# Shaping a minibinder for a bacterial CBS domain-containing protein

The target is a CBS domain-containing protein from bacteria.

Target sequence: MKVKDIMVKEVATLDVNDELSLANDIMRLGRIRHLPVVDGSKLVGIVSERDLFRSSLAQALGYGTKATRDLMKSIRIKDIMVGEVITVSSEMHLARAVQLMLEKKIGCLPVVEDDQLVGLVTETDVLLQYCKDLGACLK

Starting binder: QFRFFPQIGGDYQIAIQRFDTEAESDAWLENNRAEIEANNATLTDREVYRDPPSPDPDDAIYYLLFERRKGAQSQ

Modelled complex:
Amino acid sequence: MKVKDIMVKEVATLDVNDELSLANDIMRLGRIRHLPVVDGSKLVGIVSERDLFRSSLAQALGYGTKATRDLMKSIRIKDIMVGEVITVSSEMHLARAVQLMLEKKIGCLPVVEDDQLVGLVTETDVLLQYCKDLGACLK
Amino acid sequence: QFRFFPQIGGDYQIAIQRFDTEAESDAWLENNRAEIEANNATLTDREVYRDPPSPDPDDAIYYLLFERRKGAQSQ
Repeated sequence: MKVKDIMVKEVATLDVNDELSLANDIMRLGRIRHLPVVDGSKLVGIVSERDLFRSSLAQALGYGTKATRDLMKSIRIKDIMVGEVITVSSEMHLARAVQLMLEKKIGCLPVVEDDQLVGLVTETDVLLQYCKDLGACLK
Repeated sequence: QFRFFPQIGGDYQIAIQRFDTEAESDAWLENNRAEIEANNATLTDREVYRDPPSPDPDDAIYYLLFERRKGAQSQ
């Protein structure tokens, strides 16, 4: 089984120049935990819900006076994203991708071909596949 | 811009429009009816976000939430 067999192909992404408030809105209202950051189709970073929650920026983006929110509008995704992203290819064996998740203690692997984002694999996707293999999923 | 984001595990894409005032959200909705229809989008919610609670309307954030089905592209 390869990464391409279970990866999500329609991935919610941010542009490197997007406002940080958009990331917060998508994660809160769309219930999305990880957002790859692209410049065109090229993966340049990632933002996670955990990273935003651990900073006071998430509260300032959603709270406070209009004046405070206006000041925070200048923060761009490129200013806070993680730029060194561990990625996998679509042709990688899934077992190897799972080893990377375990070794690096990460729950999300962007799938990249020729520096372009083509998919996403999460711990949830792996667990769902494991449940299917056990015949216990979807209950 | 009217941008759609796929939700994980769903058949829908979402779009979110954020405004500082209710009047701005109302104007946007009126001025963009044709684009909403062209994208096969449905307004699913209007949210007012206040945290902490405040009587001042300038302390609220106003959202328009849209959905469209995956594969139901405009045109």

All structures and binding effects here are computed rather than measured, and may be mistaken.

## The early loop and the strands

Can a variant with Pro6→Leu and Tyr63→Arg out-bind the parent, meaning the best design so far? Binder Pro6 rests against target Glu10, Val11 and Ala12, while binder Tyr63 hydrogen-bonds to target Asp25 and Arg28 and touches Leu29.

No, it is predicted to fall far short. No reliable bound arrangement emerges, so neither substitution can be singled out.

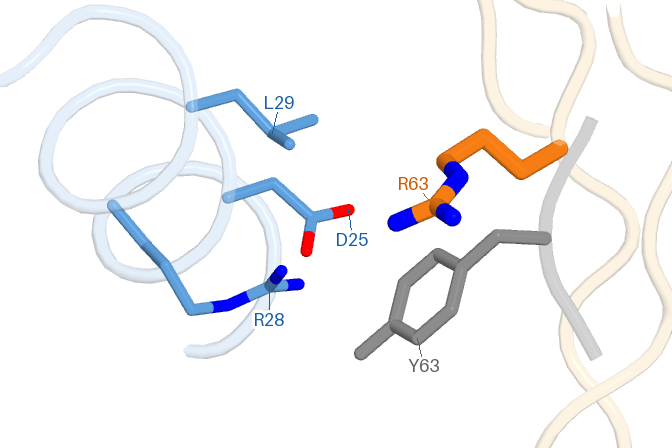
Binder Tyr63→Arg near target Asp25, Arg28 and Leu29, with the old side chain gray, the new one orange and target residues blue. Only one of the repeated predictions is pictured each time, with dashes for its possible hydrogen bonds; the text goes by what most predictions agree on, which may be fewer bonds.

With Ile14→Phe and Asp51→Asn, would the binder hold on more firmly? Ile14, on its first strand, grazes target Gly30, and its loop residue Asp51 lies against target Tyr63.

Yes, more firmly in the prediction, and both carry forward. Phe14 reaches target Ile26, Gly30 and Ile32, while Asn51 adds a hydrogen bond to target Tyr63. The ring probably covers that hydrophobic patch better, though either change could explain the gain.

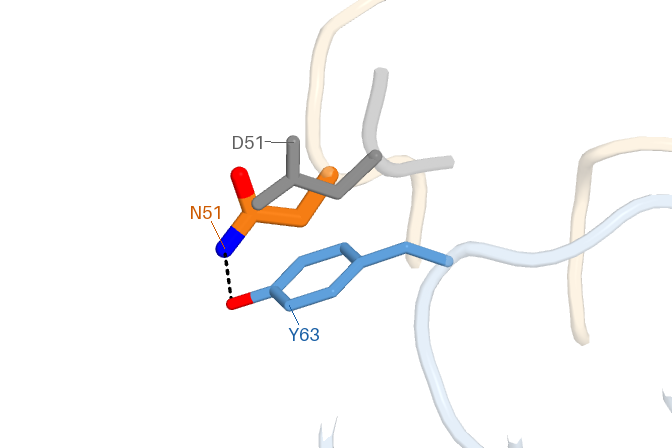
Binder Asp51→Asn beside target Tyr63.

Keep or cut Glu47→Asp with Asp59→Gly? Binder Glu47, on the second strand, forms a salt bridge with target Arg28, and binder loop residue Asp59 skims target Gly64, Thr65, Lys66 and Arg69.

Cut; predicted binding worsens. The shorter Asp47 misses the bridge here, Gly59 only brushes target Arg69, and binder Asp20 loses its bridge to target Lys73. Any of these losses may contribute.

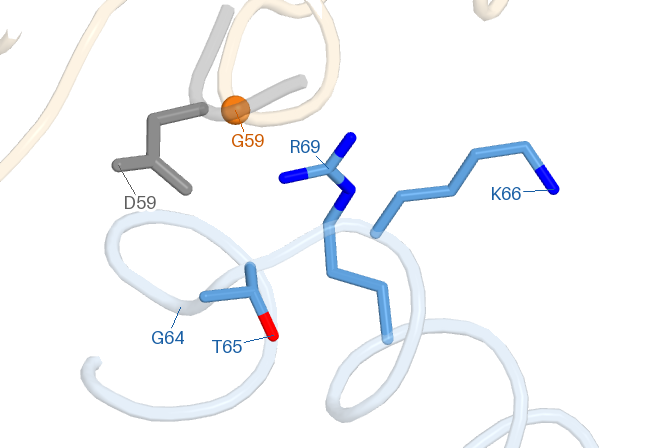
Binder Asp59→Gly near target Gly64, Thr65, Lys66 and Arg69.

Can Ile61→Val with Leu65→His beat the parent? These third-strand binder residues touch target Arg69 and Leu29, respectively.

No, computed binding falls short. Both contacts survive, but binder Phe14 loses target Ile32, and binder Tyr49 and Tyr63 lose interactions with target Arg28, suggesting a shifted fit.

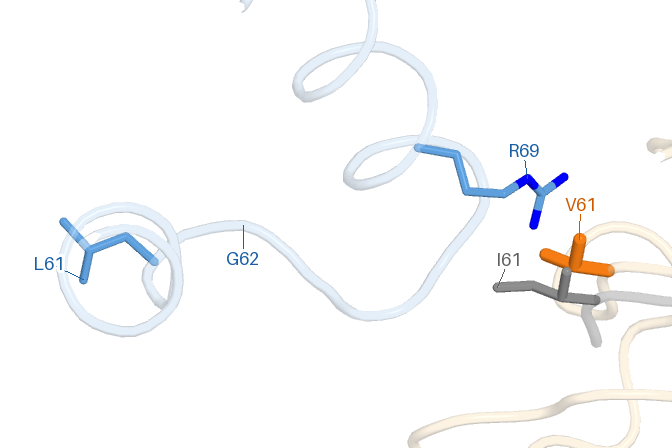
Binder Ile61→Val near target Leu61, Gly62 and Arg69.

Would Phe14→Lys and Asp58→Glu give a firmer hold? Binder Phe14 covers the hydrophobic patch, and the loop backbone at binder Asp58 hydrogen-bonds to target Arg69.

No, the modelled hold is weaker. Glu58 keeps that bond and reaches target Lys66, but Lys14 only grazes target Leu29. A charged side chain probably suits the patch poorly.

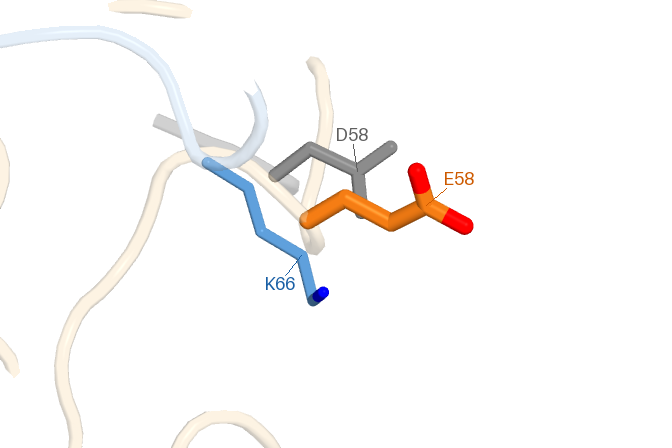
Binder Asp58→Glu beside target Lys66.

What is the call on Phe5→Ile with Tyr63→Asp? Binder Phe5, in the early loop, sits on target Ala12, Leu22 and Ile26, while binder Tyr63 hydrogen-bonds to target Asp25 and Arg28.

Cut; predicted binding worsens greatly, leaving no dependable pose. Losing two rings and putting an acid near target Asp25 could both contribute.

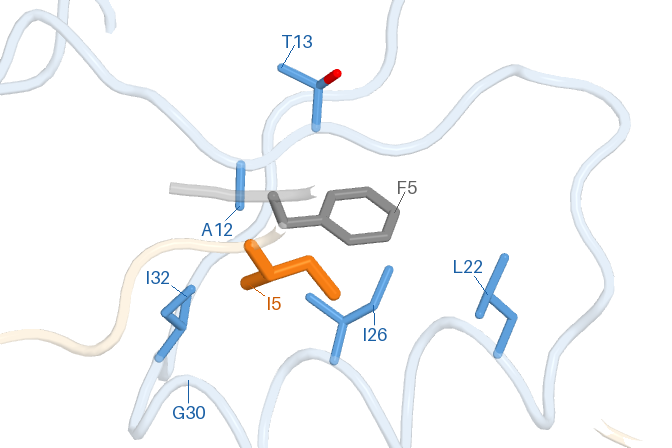
Binder Phe5→Ile near target Ala12, Leu22, Ile26 and Ile32.

## The loops and the first strand

Can Asp59→Gly alone out-bind the parent? Binder Asp59 makes only glancing contact around target Thr65 and Lys66.

No, it is predicted to fall short. Gly59 brushes only target Arg69, and binder Pro52 leaves target Tyr63. Glycine may make this loop too flexible.

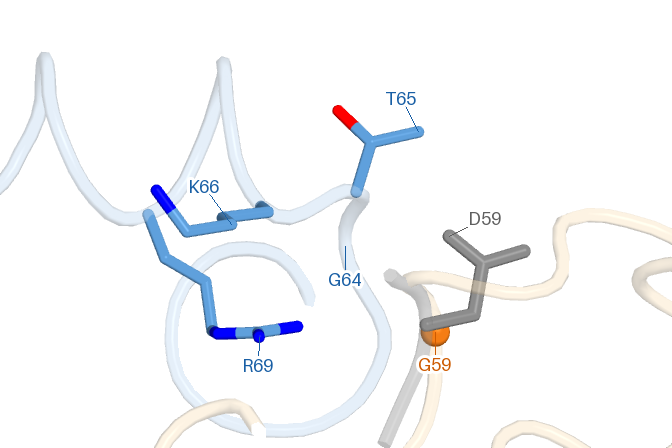
Binder Asp59→Gly with target Gly64, Thr65, Lys66 and Arg69.

Would the binder grip more firmly with Ile8→Pro and Gln13→Tyr? Neither its loop residue Ile8 nor its first-strand Gln13 touches the target consistently.

Yes, the computed grip is firmer, and both join the parent. Pro8 meets target Ile32, while Tyr13 lies against target Glu10 and hydrogen-bonds to it. The broader interface probably helps, though this step cannot divide the credit.

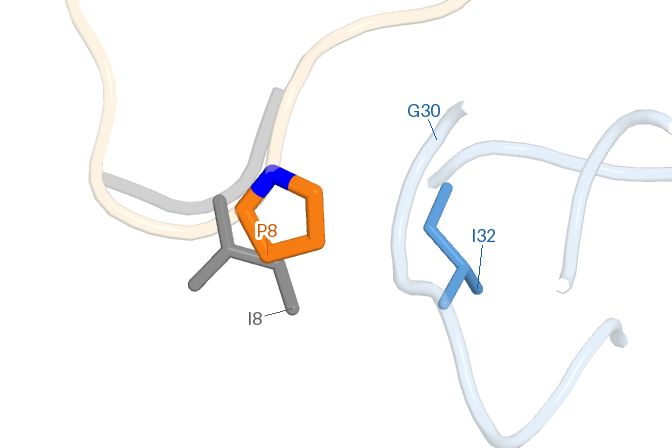
Binder Ile8→Pro near target Gly30 and Ile32.

Keep or cut Arg3→Glu with Phe14→Asn? Binder loop residue Arg3 pairs with target Asp18 and bonds to the backbone of target Thr13, while binder Phe14 occupies the hydrophobic patch.

Cut; expected binding is far worse, with no trustworthy pose. Glu3 may repel target Asp18, and polar Asn14 likely replaces the ring poorly.

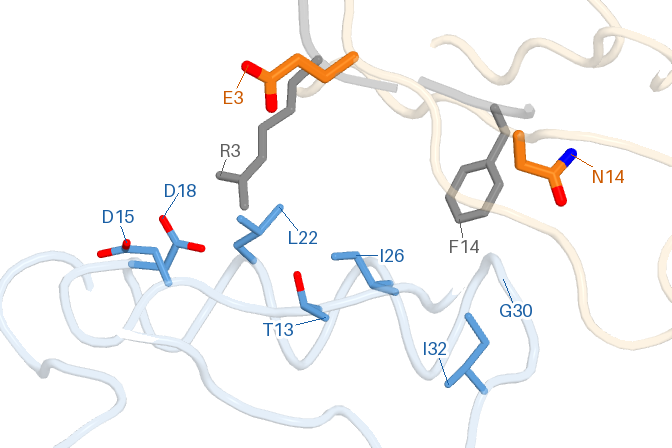
Binder Arg3→Glu and Phe14→Asn near target Thr13, Asp18, Ile26, Gly30 and Ile32.

Can Arg18→Asp beat the parent? Binder Arg18, on the first strand, bridges to target Asp25 and hydrogen-bonds to target Tyr63, with the target's positive Arg69 nearby.

Yes, it can in the prediction, and it carries forward. Binder Asp18 now forms a salt bridge with target Arg69 while sitting near the like-charged target Asp25. The trade appears favorable, perhaps helped by new backbone hydrogen bonds from binder Asp20 to target Lys66 and binder Asn51 to target Thr65.

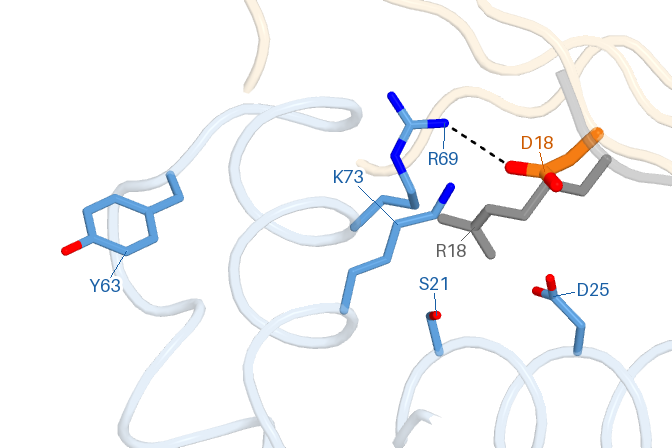
Binder Arg18→Asp near target Asp25, Tyr63 and Arg69.

## Around target Thr65 and Arg28

Would Arg50→Tyr and Ile61→Gly tighten the hold? Binder loop residue Arg50 grazes target Thr65, and binder Ile61 rests on target Thr65 and Arg69.

No, the predicted hold loosens. Tyr50 remains peripheral, Gly61 hardly reaches either partner, and binder Tyr63 loses its hydrogen bond to target Asp25. Removing the isoleucine side chain may leave a gap.

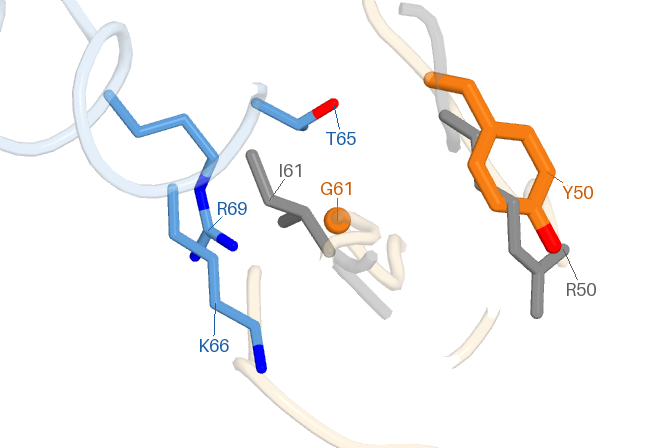
Binder Ile61→Gly and Arg50→Tyr near target Thr65, Lys66 and Arg69.

What is the call on Glu47→Trp? Binder Glu47 pairs with target Arg28.

Cut; modelled binding worsens. Trp47 leans on target Leu29, but that hydrophobic contact apparently does not repay the lost salt bridge.

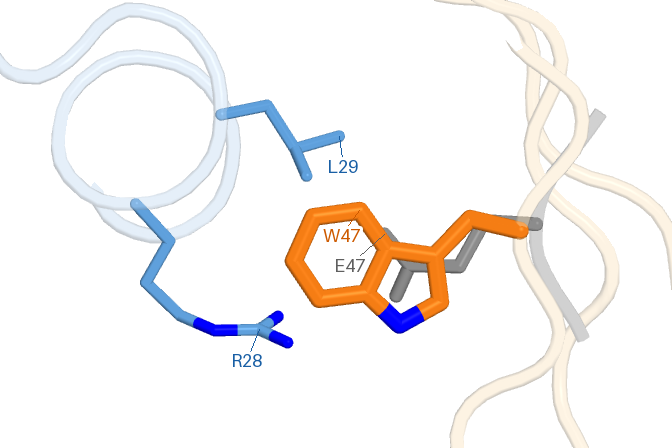
Binder Glu47→Trp beside target Arg28 and Leu29.

Can Asp18→Ser with Asn51→Pro out-bind the parent? Binder Asp18 bridges to target Arg69, and the backbone of binder Asn51 hydrogen-bonds to target Thr65.

No, it is predicted to fall far short. Ser18 offers Arg69 a hydrogen bond without a charge, and Pro51 touches Thr65 without the backbone bond. Binder Asp20 and Asp59 also lose hydrogen bonds, suggesting that the local polar network weakens.

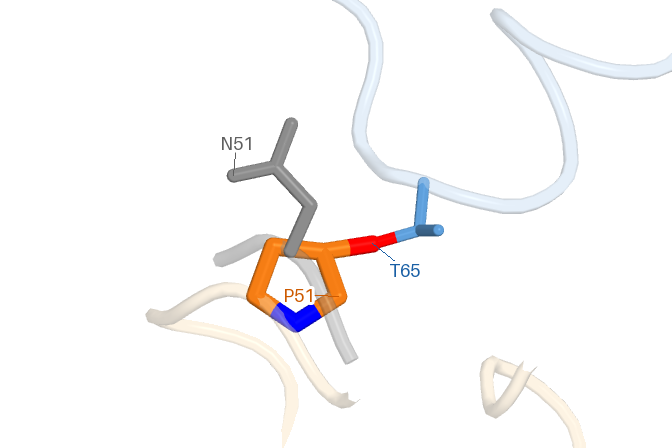
Binder Asn51→Pro beside target Thr65.

## The patch at target Ile26, Gly30 and Ile32

Would the binder hold more firmly with Phe14→Tyr? Its Phe14 contacts all three patch residues.

No, less firmly in the prediction. Tyr14 makes no lasting contact, and binder Gln7 loses its hydrogen bond to the backbone of target Gly30. The added hydroxyl probably lacks room or a polar partner.

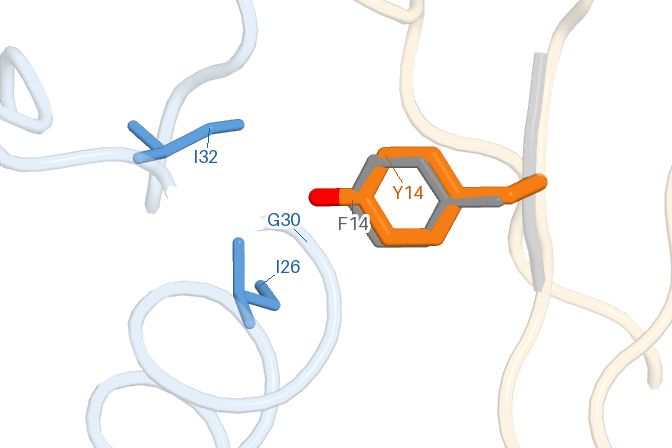
Binder Phe14→Tyr near target Ile26, Gly30 and Ile32.

Keep or cut Pro6→Asp with Phe14→Glu? Binder Pro6 lies along target Glu10, Val11 and Ala12, and binder Phe14 covers the patch.

Cut; computed binding worsens sharply, and no convincing complex forms. Both substitutions put acids where nonpolar side chains sit in the parent, and Asp6 may also repel target Glu10.

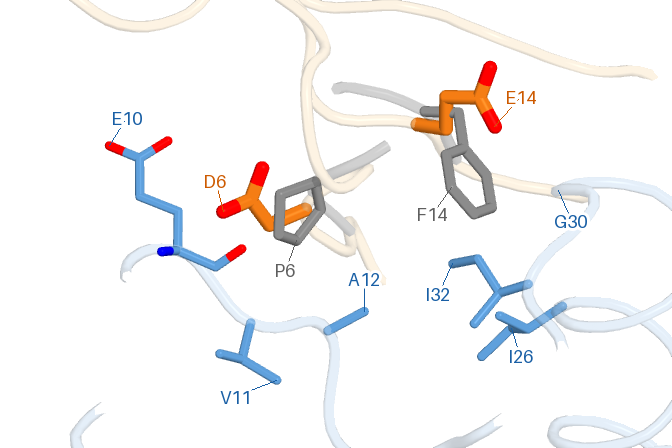
Binder Pro6→Asp and Phe14→Glu near target Glu10, Val11, Ala12, Ile26, Gly30 and Ile32.

Can Phe14→Thr with Glu47→Asp beat the parent? These binder residues engage the patch and target Arg28, respectively.

No, predicted binding falls short. Asp47 keeps the salt bridge this time, while Thr14 has no stable contact. The missing ring is the likelier cause, even though binder Phe5 now reaches target Gly30 and Ile32.

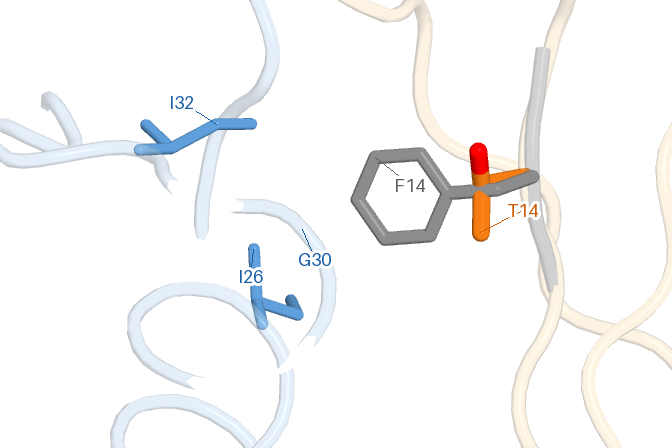
Binder Phe14→Thr near target Ile26, Gly30 and Ile32.

## The helices bearing target Arg69 and Arg28

Would Asp20→Gln and Ile61→Tyr give a firmer grip? Binder loop residue Asp20 contacts target Lys66 and bridges to target Arg69, while binder Ile61 touches target Thr65 and Arg69.

No, the modelled grip weakens. Gln20 retains only its backbone bond to Lys66, and Tyr61 keeps Arg69 but loses Thr65. The lost charge, the bulkier ring or both may be responsible.

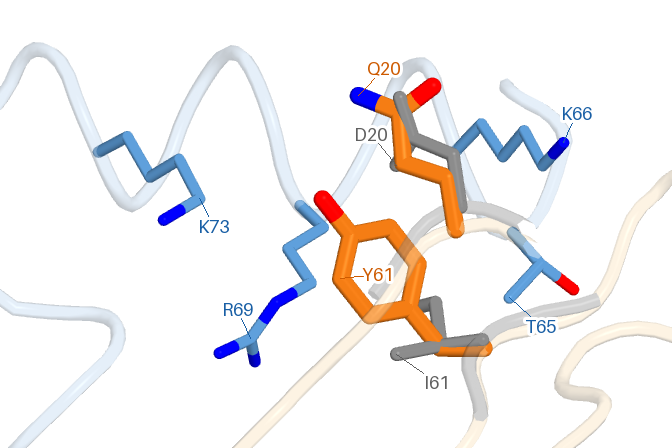
Binder Ile61→Tyr and Asp20→Gln near target Thr65, Lys66, Arg69 and Lys73.

Keep or cut Glu47→Phe? Binder Glu47 supplies a countercharge to target Arg28.

Cut; predicted binding worsens. Like tryptophan, Phe47 settles against target Leu29, again suggesting that the salt bridge is worth more.

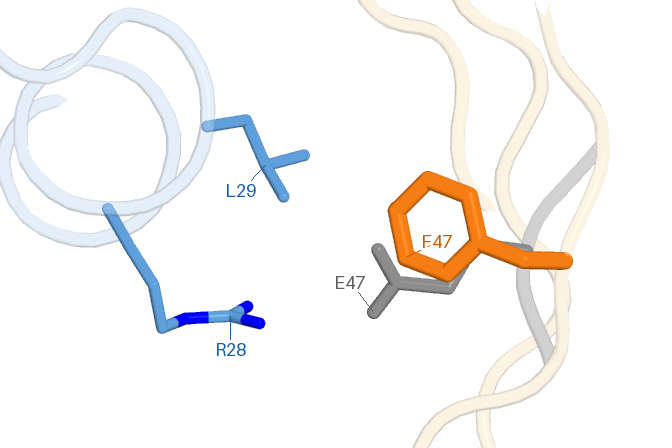
Binder Glu47→Phe beside target Arg28 and Leu29.

## The whole interface

The best design carries Ile8→Pro, Gln13→Tyr, Ile14→Phe, Arg18→Asp and Asp51→Asn, and its predicted binding is far better than that of the start.

Final binder: QFRFFPQPGGDYYFAIQDFDTEAESDAWLENNRAEIEANNATLTDREVYRNPPSPDPDDAIYYLLFERRKGAQSQ

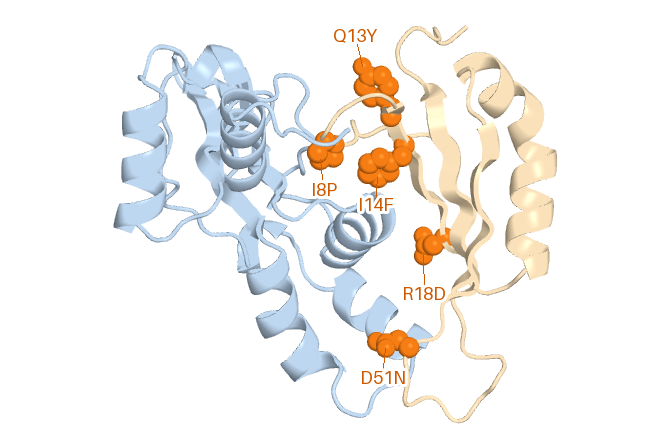
The final complex, with the target pale blue, the binder pale orange and side chains that differ from the start as orange spheres.

The predictions favor nonpolar cover for the target surface around Ala12, Ile26 and Ile32, supplied by binder Phe5, Pro6, Pro8, Phe14 and Ile16. The clearest preference is for phenylalanine at position 14, where even tyrosine does worse. Binder Tyr13 and Tyr63 combine packing with hydrogen bonds to target Glu10 and Asp25, respectively, although no step isolates either.

They also favor matched charges: binder Glu47 opposite target Arg28, binder Asp18 and Asp20 by target Arg69, and binder Arg3 by target Asp18. Single substitutions support the acids at binder positions 18 and 47, while the others rest on paired changes. Near target Thr65, the favored binder keeps Asn51, Asp59 and Ile61.

The predictions argue against polar or charged side chains at binder position 14, aromatic rings at 47 and glycine at 59. Less directly, they discourage glycine at 61, proline at 51 and a charge in place of binder Tyr63.